Substitutions in a minibinder against a Sphingobacterium response regulator

The target is a response regulator from Sphingobacterium, and the sequence used here may be one domain of it. Its site combines a largely hydrophobic helical surface with neighboring loops rich in polar and charged residues.

The target sequence is: MADYNVVLIDDNAIFRFIFENMVKNIENITIDFISYENALDALGALTAPNQMNSKMPDYIFVDINMPYMSGWEMMDKIQEESYRFILTSKIFIISSSHLESDKQKINQYPFILDYVQKPLNKEKLKELLTNA

The starting binder, an 88-residue helical miniprotein, is: MSRFNIVRYLKRLKERVKRLLRSGEVRDPEDRELLLLILQMLDIIMEIADPELQRRYLELFVRLLPEEERKKRRRRRRRRRRRRRRRR

Co-folded model of the target and the binder:
Amino acid sequence: MADYNVVLIDDNAIFRFIFENMVKNIENITIDFISYENALDALGALTAPNQMNSKMPDYIFVDINMPYMSGWEMMDKIQEESYRFILTSKIFIISSSHLESDKQKINQYPFILDYVQKPLNKEKLKELLTNA
Amino acid sequence: MSRFNIVRYLKRLKERVKRLLRSGEVRDPEDRELLLLILQMLDIIMEIADPELQRRYLELFVRLLPEEERKKRRRRRRRRRRRRRRRR
């Protein structure tokens, strides 16, 4: 049994690889990791009809800057549909933006726990997973 | 190729990327983000002790980088089209 189930949604394949490497190498924590390259694939998986036999993710990290459906558009969809996974999953937005207006936008979505600024390292990820 | 020769090559590449970032000539946030990701990937590859795994990660890096550059170019073209339409 993994200590945590973690999902990453980001269209950047290099970032997905780096993120996976970091979470799987956190000392004393076992991570079950899945990533998606776009919001639609992720939503399809998270809302599949037979989810009752699957454990929902503990953490979901969502990149903002994705083509077709941005991270914010994905948050809009989640809020509109009131998907059940928001009751149990801790959702973080990740972005390279330093703008305060971008950071404050999470306040429009009560189910988002925090805005995490890139670049990320293993120590920051461990902190997020153990203190959230 | 030996692990030692790979690490030496990657150290040289890492220094070139660092110099580019320090120069201030790369201003676009997406370009800077990709360069920072390249630095992280190079560090991961250099720290791999198993030569077979190291080679596989290097091959993965070589495959992934051109695709990410293409994605950036597509996003830039879409942004430029949107700006042109708004100026009408």

All structures and binding effects described here are computed predictions, not measurements.

In the starting model, the binder's second and third helices cover target residues Ala13, Ile14, Phe15, Phe17 and Ile18, while charged binder side chains reach the target's loops at Asp11, Asn65, Ser96 and Lys118. Each trial modifies the best design so far, called the parent sequence, and is ranked against it. Substitutions are always in the binder.

Trial 1, Leu34Val + Tyr57Trp, ranks far worse. In the parent sequence, Leu34 on helix 2 only grazes target Ile14, while Tyr57 on helix 3 rests against target Phe17. The variant cannot be placed reliably on the target. Valine favors helices less than leucine does, and tryptophan may be too bulky beside Phe17, but the two effects cannot be separated.

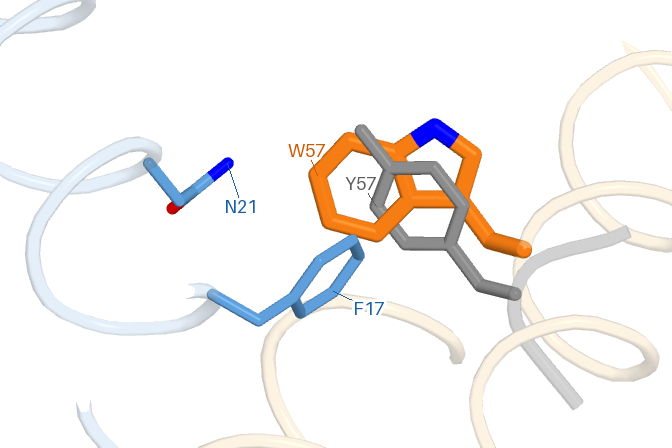
Tyr57Trp beside target Phe17 and Asn21, with the old side chain in gray, the new one in orange and target residues in blue. These views use one predicted model apiece and draw its polar contacts as dashes; only those that persist from model to model count as bonds in the text.

Trial 2, Leu37Arg, is predicted to be severely damaging. Leu37, in helix 2, lies against target Phe15 and Ile18, and with arginine there the model finds no convincing binding arrangement. The likely problem is a long, charged side chain in a hydrophobic spot, where it would give up water without gaining a compensating partner.

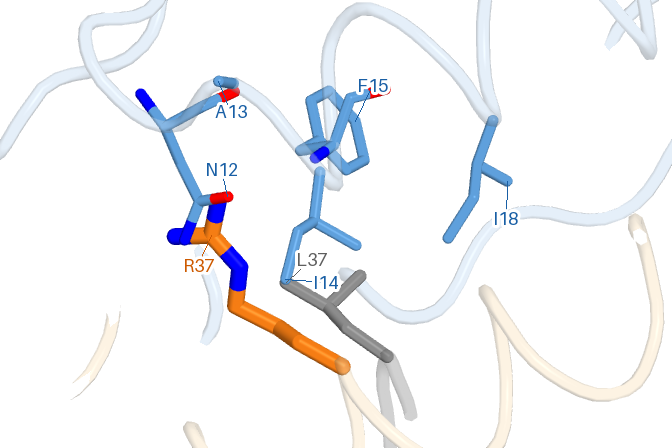
Leu37Arg, laid onto the parent's pose, with target Ile14, Phe15 and Ile18.

In trial 3, Asp28Ala + Leu60His also ranks far worse. Asp28 sits in a binder loop without lasting contact to the target, whereas Leu60 in helix 3 helps cover target Phe17. The variant's placement is uncertain. A more polar histidine may suit that aromatic surface poorly, although losing the aspartate could also disturb the loop leading into helix 2.

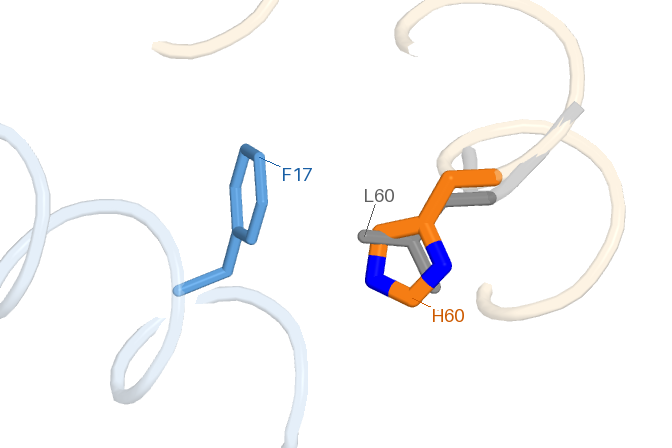
Leu60His next to target Phe17.

Trial 4, Glu33Val, is predicted to be advantageous. The helix 2 glutamate forms a hydrogen bond with target Ser96 and a salt bridge with target Lys118. Valine gives up both and nestles against the same residues, while binder Met41 gains contact with target Ile14. Exposed salt bridges compete with water, and lysine has a long hydrocarbon stem, so a compact nonpolar neighbor may be worth more here than an opposite charge. Glu33Val enters the parent sequence.

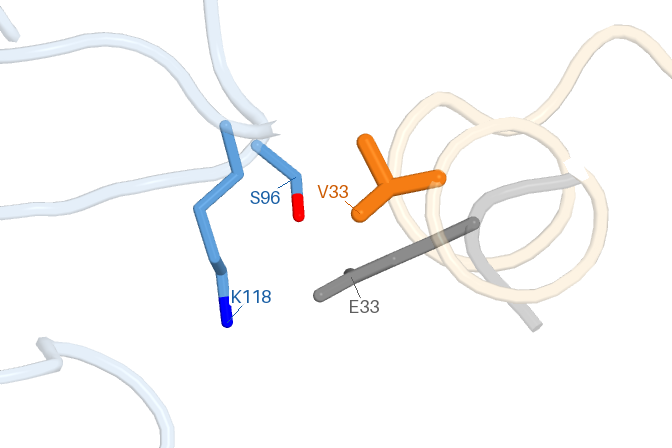
Glu33Val with target Ser96 and Lys118.

Trial 5 makes Glu68Asp, and the design ranks far worse. From helix 3, Glu68 lies along target Asn12, Ala13 and Ile14 and hydrogen bonds to the Ala13 backbone. Aspartate holds no stable contact, and binder Lys71 and Arg75 lose their links to target Asp11 as well. Since the charge is unchanged, reach is the probable explanation: one methylene fewer seems to leave the carboxylate short of the backbone.

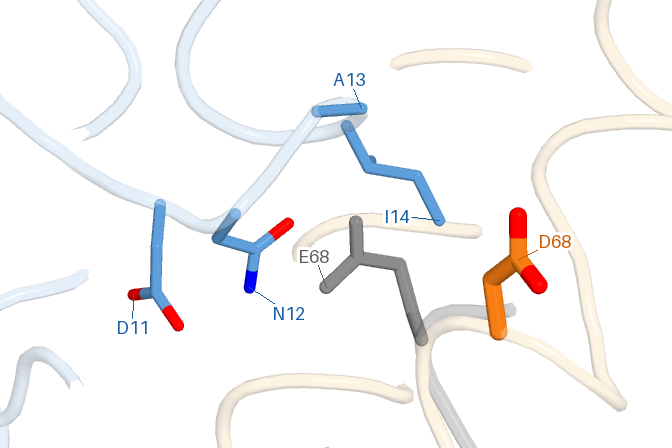
Glu68Asp with target Asp11, Asn12, Ala13 and Ile14.

Met41Phe, in trial 6, is predicted to be tolerated, ranking about level with the parent sequence. The helix 2 methionine touches target Ile14, Phe17 and Ile18, and phenylalanine keeps Ile14 and Phe17 but loses Ile18. The rigid ring apparently offers no net gain over the flexible chain, and Met41 stays.

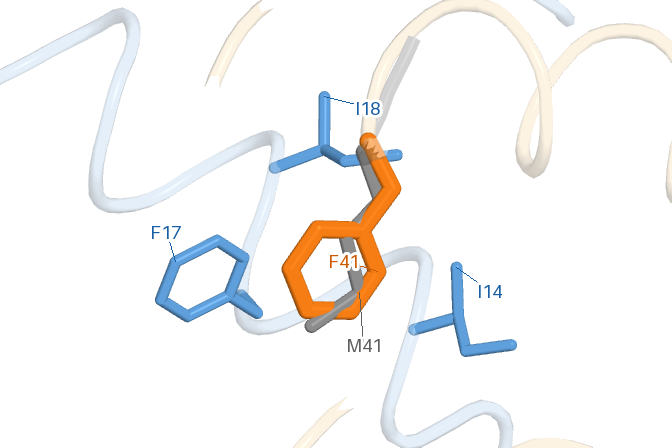
Met41Phe among target Ile14, Phe17 and Ile18.

Trial 7, Pro29Gln + Leu34Phe, ranks better. Near the start of helix 2, Pro29 only brushes target Ser96, but glutamine lies against target His98 and hydrogen bonds to it. Phe34, like the leucine before it, has only marginal contact with target Ile14. On helix 3, binder Arg75 and Arg78 gain hydrogen bonds with target Asn65, and Arg78 gains a salt bridge to target Asp11. Giving His98 a polar partner is a plausible benefit, though neither substitution is tested alone. Both are carried forward.

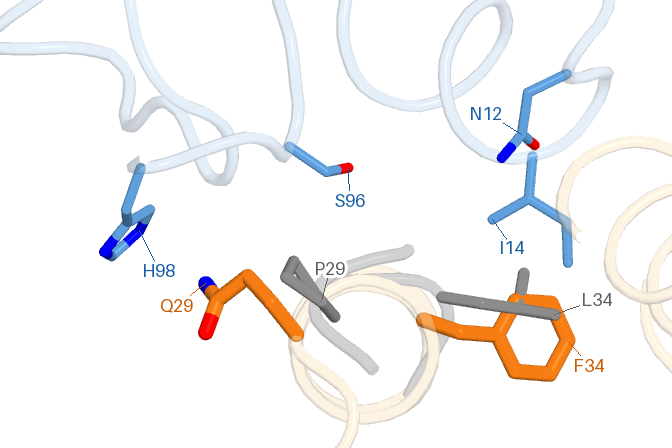
Pro29Gln + Leu34Phe with target Asn12, Ile14, Ser96 and His98.

In trial 8, Glu30Pro + Arg78Ala is predicted to be highly damaging. Glu30 in helix 2 only skims target Asn65 and Ser96. Arg78 pairs with target Asp11, hydrogen bonds to target Asn65 and Met66, and lies over target Met66 and Pro67. No dependable complex emerges for the variant. Alanine cannot reproduce the arginine's reach or charge, and proline may distort the helix, so either could be responsible.

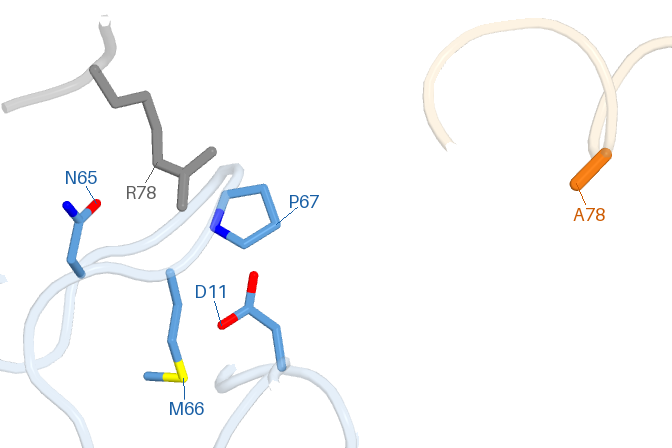
Arg78Ala, laid onto the parent's pose, with target Asp11, Asn65, Met66 and Pro67.

Trial 9, Glu59Ala, leaves the ranking essentially unchanged. Neither side chain at this helix 3 position engages the target, which fits a neutral result. The parent sequence keeps Glu59.

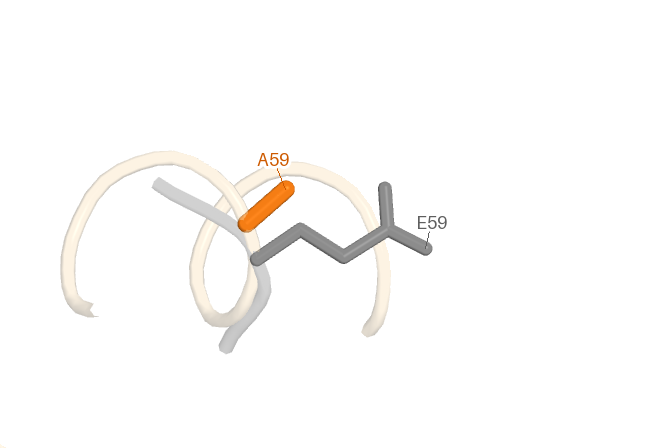
Glu59Ala, with no target residue near enough to draw.

With Leu37Ile, trial 10 ranks far worse. Leucine contacts both Phe15 and Ile18 of the target, but isoleucine retains only Ile18. Binder Ile44 also loses target Phe17, and binder Arg78 loses its salt bridge to target Asp11. Isoleucine matches leucine in size but branches closer to the backbone, so this position appears to need a particular shape as well as hydrophobicity.

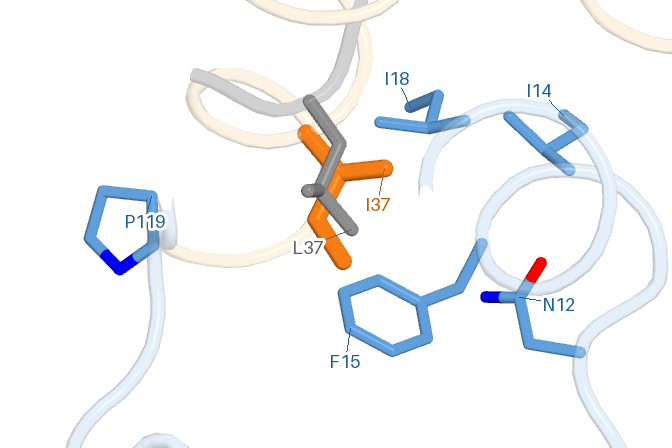
Leu37Ile with target Ile14, Phe15, Ile18 and Pro119.

Trial 11, Phe61Gln + Glu68Ser, is predicted to be strongly damaging. Phe61 in helix 3 has no persistent target contact, while Glu68 holds the backbone of target Ala13. The variant has no well-defined position on the target. Serine is even shorter than the aspartate of trial 5, so lost reach is a reasonable suspect, but replacing Phe61 with a polar residue may also weaken the binder's own fold.

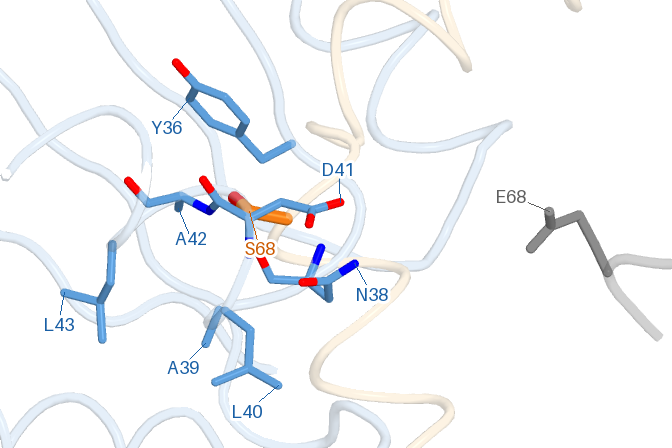
Glu68Ser, laid onto the parent's pose, with target Tyr36 and Asn38 through Leu43.

Leu37Phe + Arg79Ala, in trial 12, ranks worse. Phe37 keeps target Phe15 and Ile18 and extends to target Lys118 and Pro119, and binder Phe34 settles against target Ile14. On helix 3, Ala79 loses the arginine's faint contact with target Asn65, while binder Arg75 and Arg78 lose hydrogen bonds to that residue and Arg78 loses its salt bridge to target Asp11. The larger ring may shift the binder, or Arg79 may help position its neighbors. Either way, added contact in one place does not ensure a better design.

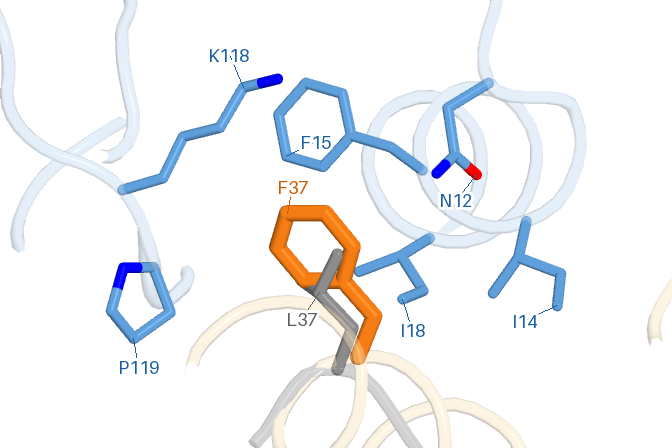
Leu37Phe with target Phe15, Ile18, Lys118 and Pro119.

Trial 13, Arg8Ala + Leu64Ile, is predicted to be advantageous. Position 8, in helix 1, has no stable target contact before or after, and Ile64 in helix 3 covers target Ala13 and Ile14 just as leucine does. The gains appear on helix 2, where binder Glu30, Phe34 and Leu37 now sit against target Ser96, Ile14 and Pro119, respectively. This suggests a subtly better seating of the binder, which either substitution could cause. Both join the parent sequence.

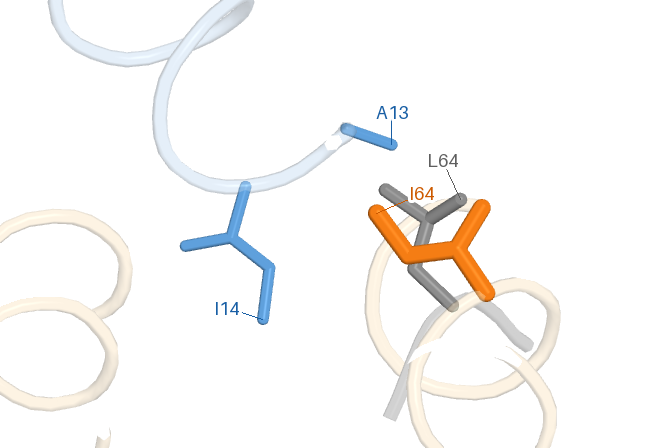
Leu64Ile beside target Ala13 and Ile14.

In trial 14, Arg73Ala ranks worse. This helix 3 position makes no sustained contact with the target in either form, yet binder Glu30 loses its packing against target Ser96, and binder Arg78 loses its hydrogen bond to the target's Asn65 backbone and its packing against Met66. The effect seems indirect, and contacts at position 73 do not explain it.

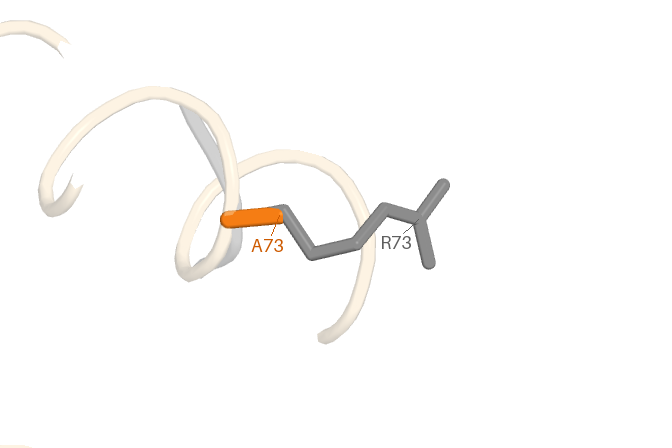
Arg73Ala, with no target residue within drawing distance.

Trial 15, Glu30Pro + Asp50Pro, ranks far worse. In the parent sequence Glu30 rests on target Ser96, and Asp50 lies in a binder loop with no regular target partner. The variant cannot be positioned with confidence. Glu30Pro is shared with trial 8, which casts suspicion on it, but a proline could also restrict the loop.

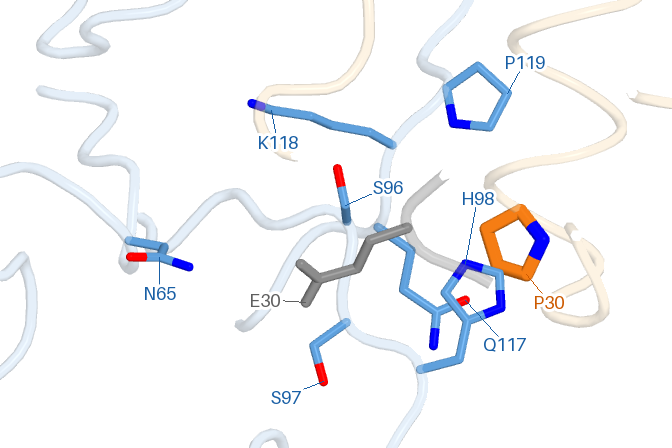
Glu30Pro, laid onto the parent's pose, with target residues including Asn65, Ser96, His98 and Lys118.

Glu30Pro alone, in trial 16, is predicted to be severely damaging. The contact with target Ser96 again gives way to a complex that cannot be modelled reliably. This substitution could therefore account for trials 8 and 15, leaving the effects of Arg78Ala and Asp50Pro unknown. Proline removes the glutamate side chain, lacks an amide hydrogen and constrains the backbone, so it may alter how the start of helix 2 meets the target's loops.

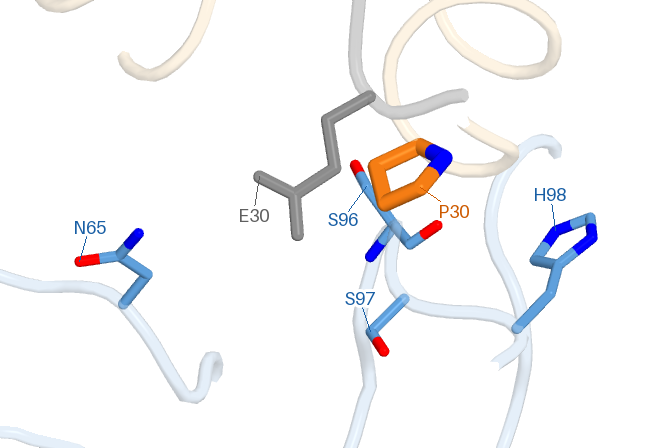
Glu30Pro, laid onto the parent's pose, with target Asn65, Ser96, Ser97 and His98.

Trial 17, Leu39Ile + Leu42Ile, ranks worse. Neither helix 2 position holds a contact with the target before or after, but binder Glu30, Leu37 and Met41 lose their packing against target Ser96, Pro119 and Ile14, respectively. The beta-branched side chains may change how this helix sits within the binder and so displace its binding face. Neither is kept.

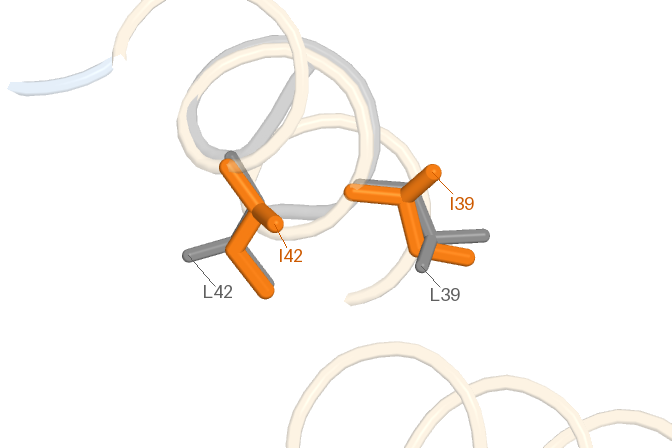
Leu39Ile + Leu42Ile, with no target residue close enough to show.

The best design overall comes from trial 13 and carries Arg8Ala + Pro29Gln + Glu33Val + Leu34Phe + Leu64Ile. It ranks far better than the start, and its interface is predicted with confidence.

Its sequence is: MSRFNIVAYLKRLKERVKRLLRSGEVRDQEDRVFLLLILQMLDIIMEIADPELQRRYLELFVRILPEEERKKRRRRRRRRRRRRRRRR

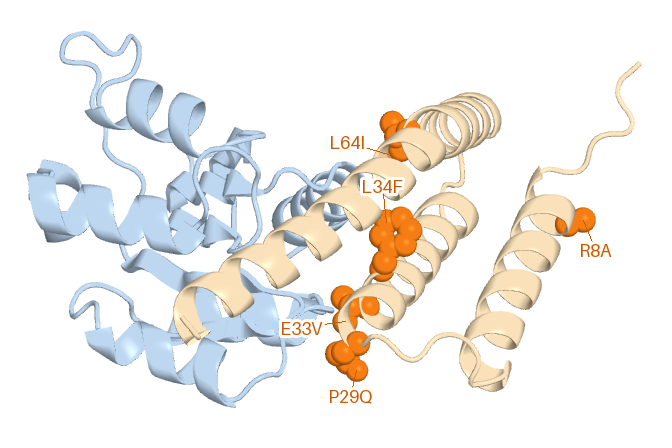
The whole final complex, with the target in pale blue, the binder in pale orange and side chains that differ from the start as orange spheres.

Against this target, the predictions favor a closely fitted hydrophobic face over the helical surface from Ala13 to Ile18, supplied by binder Phe34, Leu37, Met41, Ile44, Tyr57, Leu60 and Ile64. Leucine is the best residue tried at binder position 37, whereas position 41 accepts methionine or phenylalanine. At position 33, a small nonpolar valine is preferred to glutamate against target Ser96 and Lys118. Gln29, Phe34 and Ile64 belong to favorable pairs, so their individual worth is unresolved.

Around that face, the predictions favor polar side chains long enough to reach their partners, most clearly binder Glu68 at the backbone of target Ala13. Binder Gln29 meets target His98, binder Gln40 meets the backbone of target Leu120, and binder Lys71, Arg75 and Arg78 engage the target's Asp11 and Asn65 loops. The predictions argue against arginine or isoleucine at binder position 37, a shorter side chain at 68 and proline at 30. They also favor keeping binder Arg73 and the Leu39 and Leu42 pair, which appear to support the interface from outside it.